User: The target is a NADAR family protein from Tsukamurella spumae: MRVIDSFRGEHFFLSNFYPVGIRFRGNIFPSAEHAFMSAKTADERRIEAIRTAATPADAQRIGRSVPLVPDWDRIRFDVMAEVITAKFD

The starting nanobody is: DVQLVESGGGVVQPGGSLRLSCVASGYTSSIALLGWYRQAPGKEREKVAHIYASGSTKYADSAKGRFTISRDESKNTVYLQMNSLRPEDTAAYYCRAVIFIGEGNYWGQGTLVTVSS

Co-folded model of the target and the binder:
Amino acid sequence: MRVIDSFRGEHFFLSNFYPVGIRFRGNIFPSAEHAFMSAKTADERRIEAIRTAATPADAQRIGRSVPLVPDWDRIRFDVMAEVITAKFD
Amino acid sequence: DVQLVESGGGVVQPGGSLRLSCVASGYTSSIALLGWYRQAPGKEREKVAHIYASGSTKYADSAKGRFTISRDESKNTVYLQMNSLRPEDTAAYYCRAVIFIGEGNYWGQGTLVTVSS
């Protein structure tokens, strides 16, 4: 879903990097990318490492290596919808 | 770009039921989530229920077991079936749409639900 359209996927990705505090699942994240990447794992140490990453790119890098929650490929679009919703809250 | 119109609110006695409807129009193909929120006088607006494009649903604790969110994609309509209504459910109920493309966030104008004896 992040790449429904390569142009839309790219613009969607870049907007996730915008610095904005997002309250998501009981934590405050510095960008949508931080929040999205934190949802990939249930490992609290990895979630905290992502939350405190200096940049969205660092959060993404850490997030690419986390142990995934069950059914991540199926739920990731719902997770992205949840993150976007929180961005506007 | 997305317009939302709620209906189905009204006055009902405790223990009663109402079904709220929200018709979405405009650019609806990229809707990531539809939801119902409510705001009681003097309180902050709060989540009641979400339904995702996948069909998955989430509910606030206060709604679990009593309220059901559903949608009819052929009519671009989302519903909130509210059962076992209580006075504390009295609020303005708002439909919300969040879209993936452009990351838009849209609200309806609300429909009033009053639960009183």
């Amino acid at each position: 879903m992040r790449v429904i359209d390569s142009f839309r996927g790219e613009h969607f990705f870049l907007s996730n990097f915008y610095p904005v505090g997002i309250r998501f699942r009981g934590n405050i994240f510095p960008s949508a990318e931080h929040a999205f990447m934190s949802a990939k794992t249930a490992d609290e140490r990895r979630i905290e490492a992502i939350r405190t990453a200096a940049t969205p790119a660092d959060a993404q890098r850490i997030g690419r290596s986390v142990p995934l929650v069950p059914d991540w490929d199926r739920i990731r679009f719902d997770v992205m919808a949840e993150v976007i919703t929180a961005k506007f809250d | 770009d997305v317009q939302l119109v709620e209906s189905g609110g009204g006055v009902v006695q405790p223990g009663g039921s109402l079904r709220l409807s929200c018709v979405a129009s405009g650019y609806t193909s990229s809707i990531a989530l539809l939801g119902w929120y409510r705001q009681a006088p003097g309180k902050e607006r709060e989540k009641v229920a979400h339904i995702y494009a996948s069909g998955s649903t989430k509910y606030a604790d206060s709604a679990k077991g009593r309220f059901t969110i559903s949608r009819d994609e052929s009519k671009n309509t989302v519903y909130l079936q509210m059962n076992s209504l209580r006075p504390e459910d009295t609020a303005a109920y708002y439909c919300r749409a969040v879209i993936f493309i452009g990351e838009g966030n849209y609200w309806g104008q609300g429909t009033l639900v009053t639960v009183s004896s």

How does it sit?

Reply: It lies mainly along the target helix around residues 77 to 88, with each chain numbered sequentially rather than by an antibody scheme. In the binder's CDR2, Tyr52 rests on target Asp78, Ala81 and Glu82, while Ser54 and Ser56 hydrogen-bond to Asp78. In CDR3, Val98 and Phe100 cover a hydrophobic patch around target Ile84, Arg96 pairs with target Asp89, and Glu103 and Asn105 lean on target Phe88. All structures and effects here are computed, and none is confirmed by experiment.

User: Is Y52N with F100P harmful or helpful?

Reply: Very harmful, the prediction suggests. No reliable pose emerges. Both aromatic rings that lay against the target helix are gone, and either loss could be responsible.

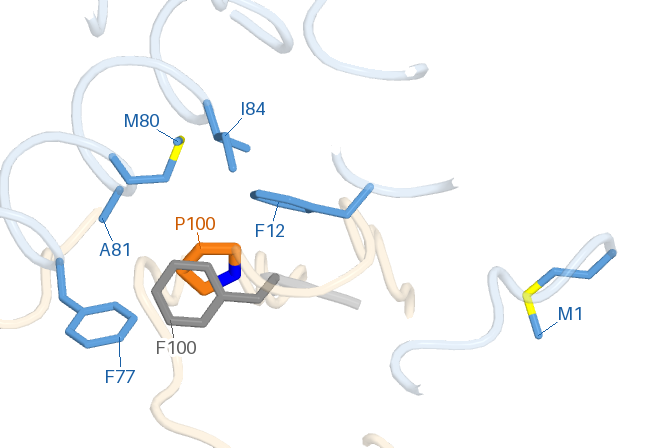
F100P near target Phe12, Met80 and Ile84, with the old side chain gray, the new one orange and target residues blue. Here and below, any dashes link polar atoms that lie close in one sampled model; the discussion ignores those that don't recur across predictions.

User: What do Y52R, S54Y and I101E do to affinity?

Reply: They lower it sharply in the model, leaving the pose uncertain. The mutant gives up Tyr52's ring and the serine that bonded to target Asp78, while Ile101 had no stable contact to lose.

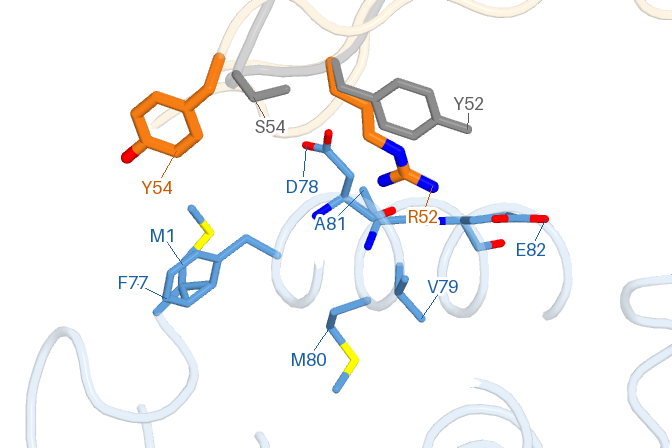
Y52R and S54Y laid onto the earlier pose, near target Asp78, Ala81 and Glu82.

User: Is H50S with Y52R likely to gain or lose affinity?

Reply: It is predicted to lose heavily, with no settled pose. His50 only grazed target Thr85, so suspicion falls on position 52, where arginine may cover target Ala81 poorly despite the acids nearby.

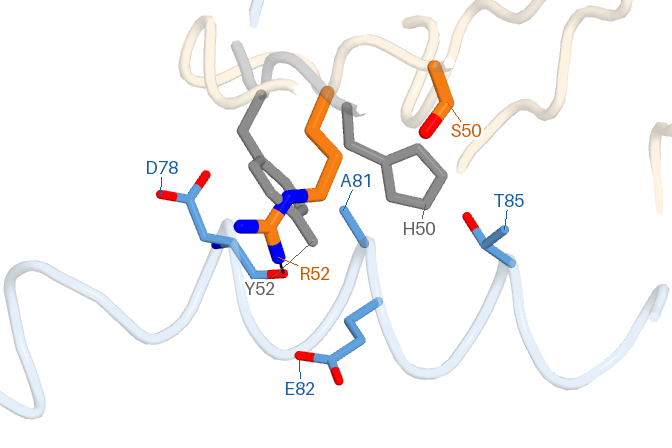
Y52R and H50S near target Asp78, Ala81, Glu82 and Thr85.

User: Which way does affinity move with S56G and I99F?

Reply: Predicted affinity stays about level. Gly56 drops the hydrogen bond to target Asp78, and Phe99 only brushes target Ile84, as isoleucine did. That bond looks dispensable, and the starting design stays.

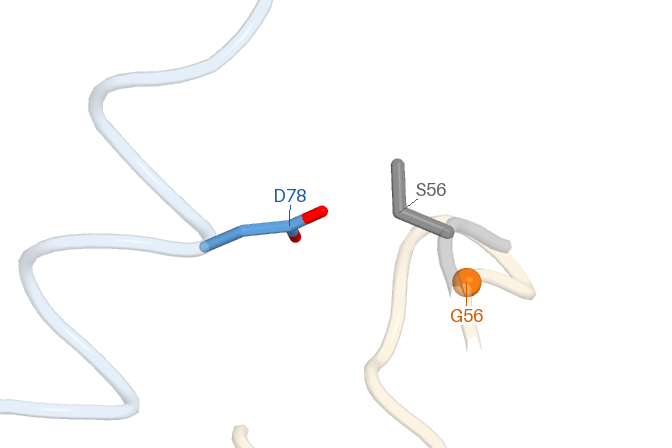
S56G beside target Asp78.

User: How does A32G with I99T rank against the best design so far?

Reply: Above it in predicted binding, so both changes carry forward. Gly32 eases off target Ala81, and Thr99 still skims target Ile84. The contacts don't explain the gain.

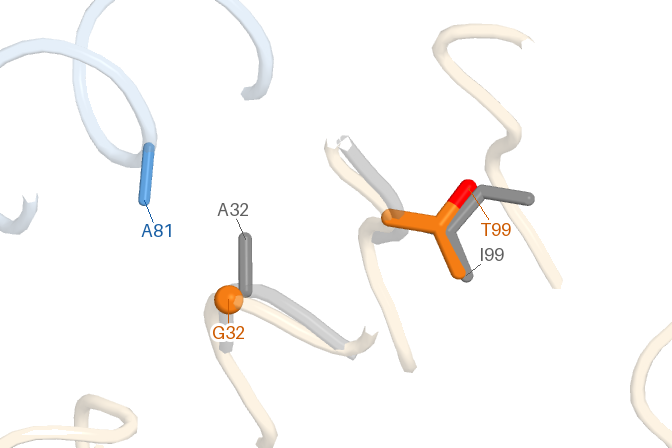
A32G and I99T, with target Ala81.

User: Do Y52N, G102L and G104A hurt or help?

Reply: They are predicted to hurt badly, and no clear pose forms. Tyr52's packing is removed again. The glycines made little contact, but replacing them may restrict how CDR3 bends.

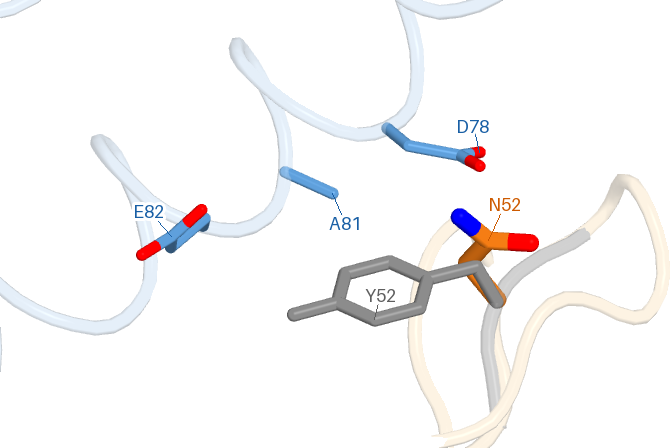
Y52N laid onto the earlier pose, near target Asp78, Ala81 and Glu82.

User: What do Y52I and S56A do to affinity?

Reply: They cut the expected affinity steeply, with no dependable pose. Losing Ser56's hydroxyl was tolerated earlier, which points to Ile52. Hydrophobicity alone seems insufficient against target Ala81.

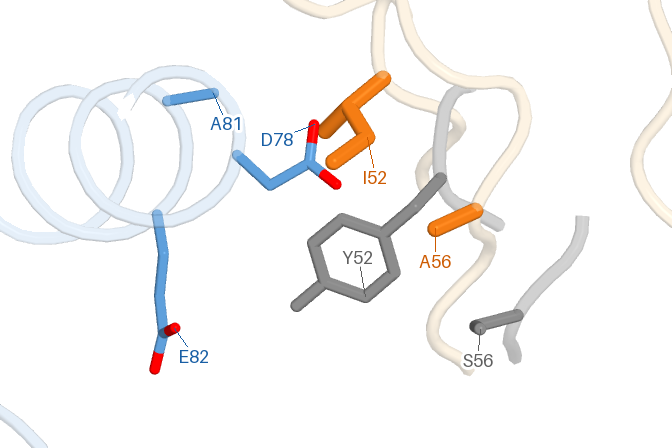
Y52I and S56A near target Asp78, Ala81 and Glu82.

User: Should Y52F with N105D gain or lose affinity?

Reply: Lose, by the prediction. Phe52 keeps tyrosine's contacts, and Asp105 still rests on target Phe88. The cost could be the missing hydroxyl or a new negative charge on the way to target Asp89.

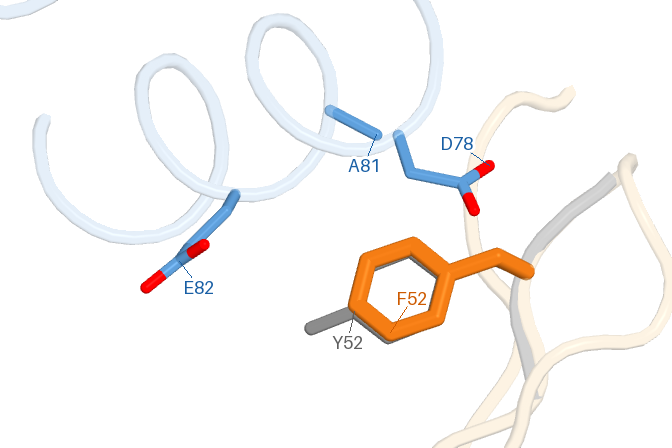
Y52F near target Asp78, Ala81 and Glu82, with the old binder laid onto the new pose.

User: Where does affinity go with G104S and N105S?

Reply: Upward in the model, making this the best design so far. Ser105 keeps the contact with target Phe88, and Ser104 adds a light touch on target Ile84. A small neutral residue may fit better beside Phe88, though neither change is tested alone.

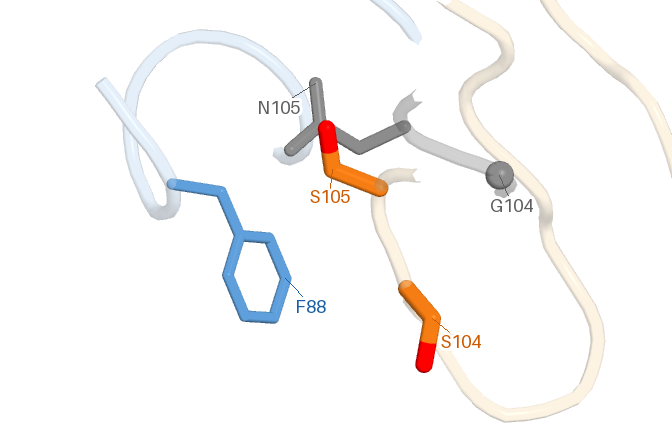
N105S and G104S beside target Phe88.

User: How does the mutant with S29A, Y52F and S104A rank?

Reply: Below the best design so far in predicted binding. Position 29 stays clear of the target, Ala104 slips off target Ile84, and Phe52 still lies on the helix. Both Phe52 mutants fall behind, hinting that tyrosine's hydroxyl suits the acidic surroundings.

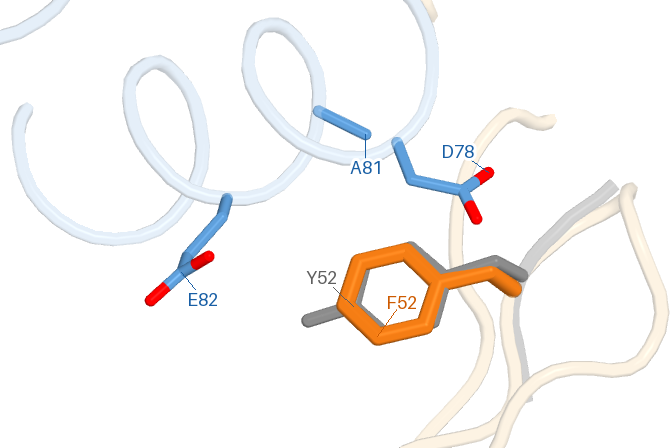
Y52F near target Asp78, Ala81 and Glu82.

User: Is S54N with F100L harmful or helpful?

Reply: Strongly harmful, as modelled, with no convincing pose. Ser54 bonded to target Asp78, and Phe100 covered target Phe77, Met80 and Ala81. Leucine may underfill that patch, or asparagine may spoil the bond.

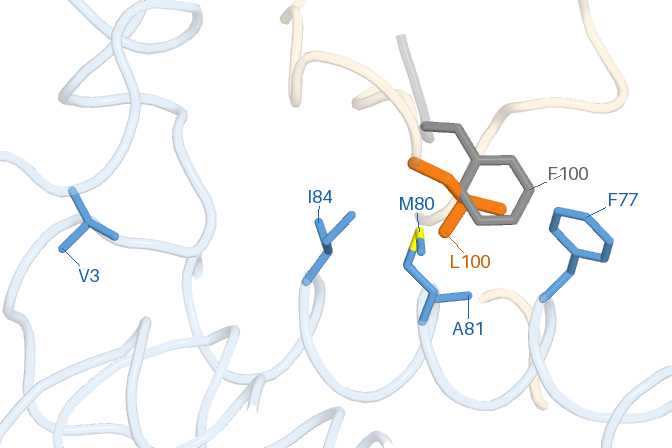
F100L near target Phe77, Met80, Ala81 and Ile84.

User: What do A53Y, S56K and S105W do to affinity?

Reply: They greatly reduce predicted affinity. Tyr53 reaches target Ile4 and Phe77, Lys56 hardly meets target Asp78, and Trp105 stays on target Phe88. The pose shifts, and both Arg96's hydrogen bond and Val98's packing at target Thr85 disappear. The added bulk seems to displace more useful contacts.

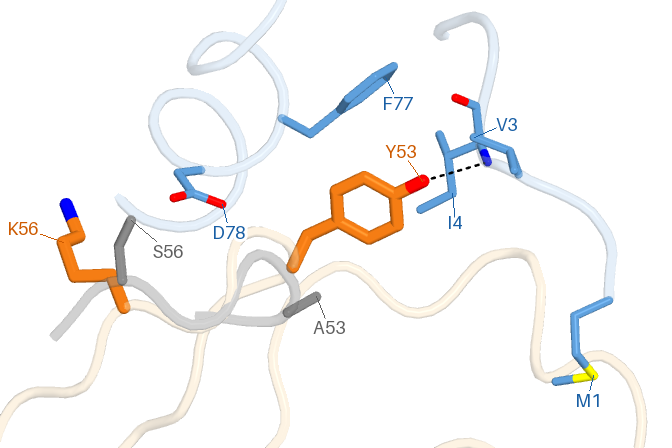
A53Y and S56K near target Ile4, Phe77 and Asp78.

User: Are S54Y and I101R likely to gain or lose affinity?

Reply: A large loss is predicted. Tyr54 swaps serine's side-chain bond for a backbone bond to target Asp78 and packs against target Ile4 and Phe77, while Arg101 finds no lasting partner. Arg96, Val98 and Phe100 each lose a contact, suggesting that bulk in CDR2 unseats CDR3.

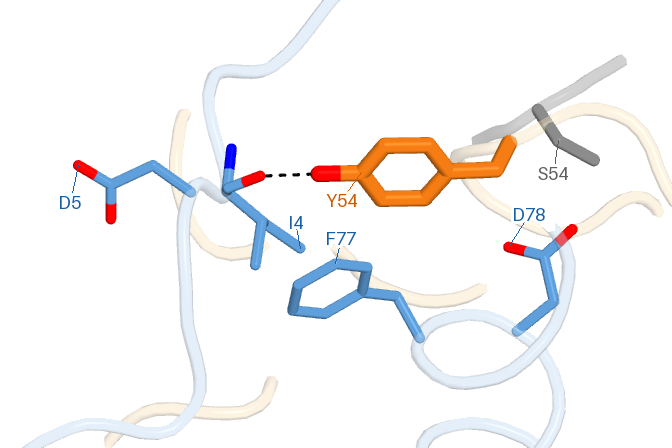
S54Y near target Ile4, Phe77 and Asp78.

User: Which way do Y52L, T99Y and F100L move affinity?

Reply: Far downward in the prediction, leaving the pose unresolved. Leucines replace both rings on the target helix, and a new ring at peripheral position 99 apparently cannot compensate.

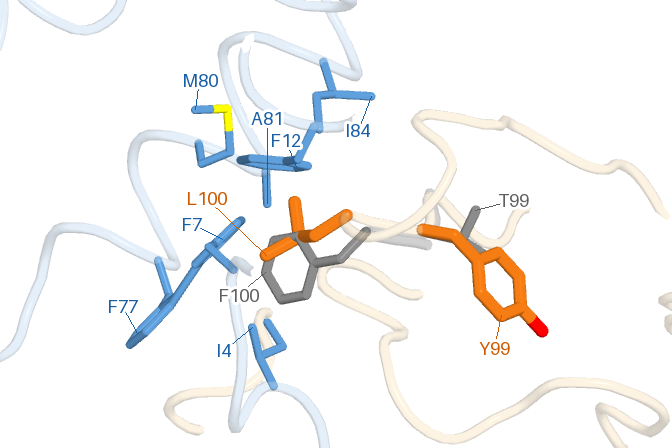
F100L and T99Y near target Phe77, Met80 and Ile84.

User: Where does Y52W with R96K rank?

Reply: Far below the best design so far, computationally, with no trustworthy pose. Tryptophan may be too large for Tyr52's place. Lysine keeps the charge but may not bridge target Asp89 and the Thr85 backbone as arginine does.

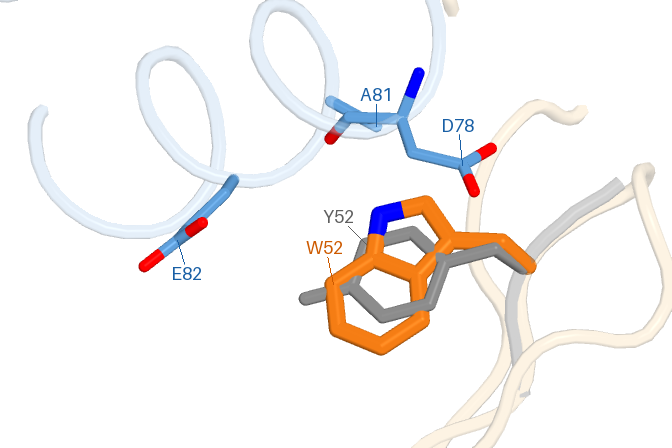
Y52W laid onto the earlier pose, near target Asp78, Ala81 and Glu82.

User: Do G32A, E103M and S104A hurt or help?

Reply: They hurt predicted binding. Binder Ala32 presses on target Ala81 again, and Ala104 keeps serine's faint contacts. Met103 trades a hydrogen bond to target Ser15 for packing on it and target Phe12. The extra packing brings no net benefit.

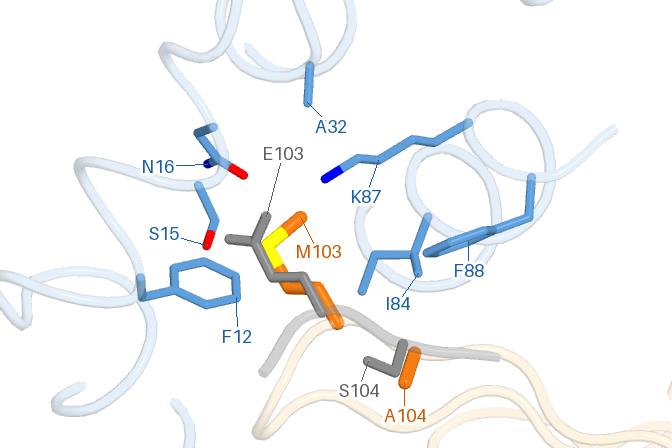
E103M and S104A near target Phe12, Ser15, Ile84 and Phe88.

User: What do S29R, Y52D and R96K do to affinity?

Reply: They lower it drastically in the model, and the pose is indeterminate. Ser29 made no regular contact, but Asp52 would put a negative charge beside target Asp78 and Glu82, and Arg96's links are disturbed too.

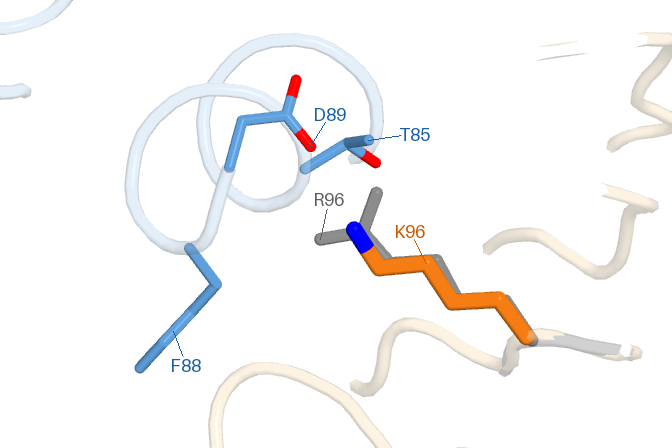
R96K laid onto the earlier pose, near target Thr85, Phe88 and Asp89.

User: Should I101R, E103R and S104G gain or lose affinity?

Reply: They are expected to gain, and this becomes the best design so far. Arg101 brushes target Ser6 and Phe7, Arg103 gives up glutamate's contacts and just grazes target Phe88, and position 104 returns to glycine. Val98 now also reaches target Ala81, and binder Lys58 no longer sits near the like-charged target Arg25. Better seating or charge balance may explain it, since neither arginine forms a salt bridge.

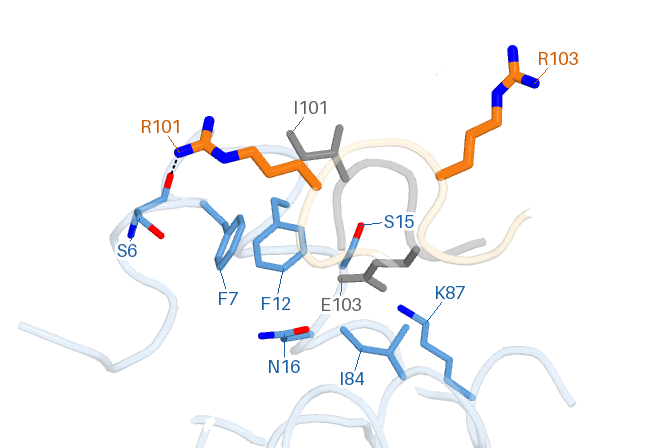
E103R and I101R near target Ser6, Phe7, Ser15 and Ile84.

User: Which direction does affinity take with R101H and R103V?

Reply: Downward, as predicted. His101 lightly touches target Arg8, and Val103 packs against target Phe12, Ser15, Ile84 and Phe88, yet Val98 loses target Ala81. As with methionine, hydrophobic contact at 103 does not rescue the mutant.

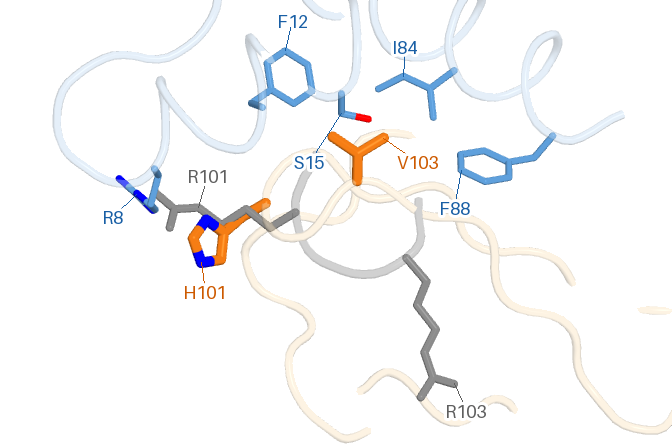
R103V and R101H near target Arg8, Phe12 and Phe88, with the old binder laid onto the new pose.

User: Which design is best overall?

Reply: The one carrying A32G, I99T, I101R, E103R and N105S, predicted to bind far better than the start, with a confident interface: DVQLVESGGGVVQPGGSLRLSCVASGYTSSIGLLGWYRQAPGKEREKVAHIYASGSTKYADSAKGRFTISRDESKNTVYLQMNSLRPEDTAAYYCRAVTFRGRGSYWGQGTLVTVSS

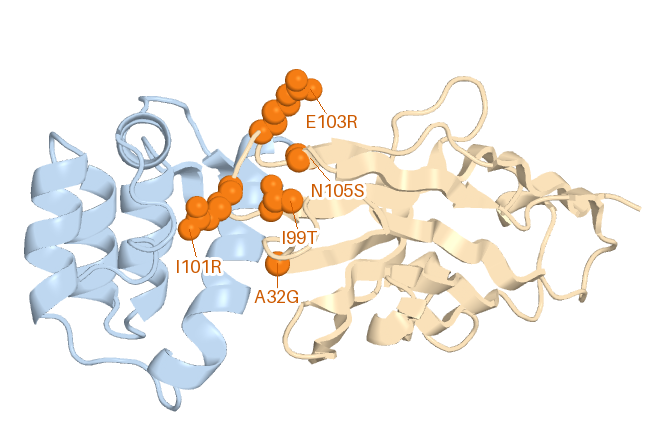
The final complex, target pale blue and binder pale orange, with side chains that differ from the start as orange spheres.

User: What does this target want from a binder?

Reply: The predictions favor tyrosine at 52 against target Asp78 and Ala81, and a small serine at 54 bonding to Asp78. They favor Val98 and an aromatic Phe100 over the hydrophobic patch around target Ile84, with Phe100 extending to Phe7, Phe77 and Met80. Arg96 links target Thr85 and Asp89, and a small neutral Ser105 sits on target Phe88.

The gains come around this core, with Gly32, Thr99, Ser105 and arginines at 101 and 103, though always in combinations. The predictions argue against replacing Tyr52, Arg96 or Phe100, crowding positions 53 and 54, or making 103 hydrophobic simply to add contact.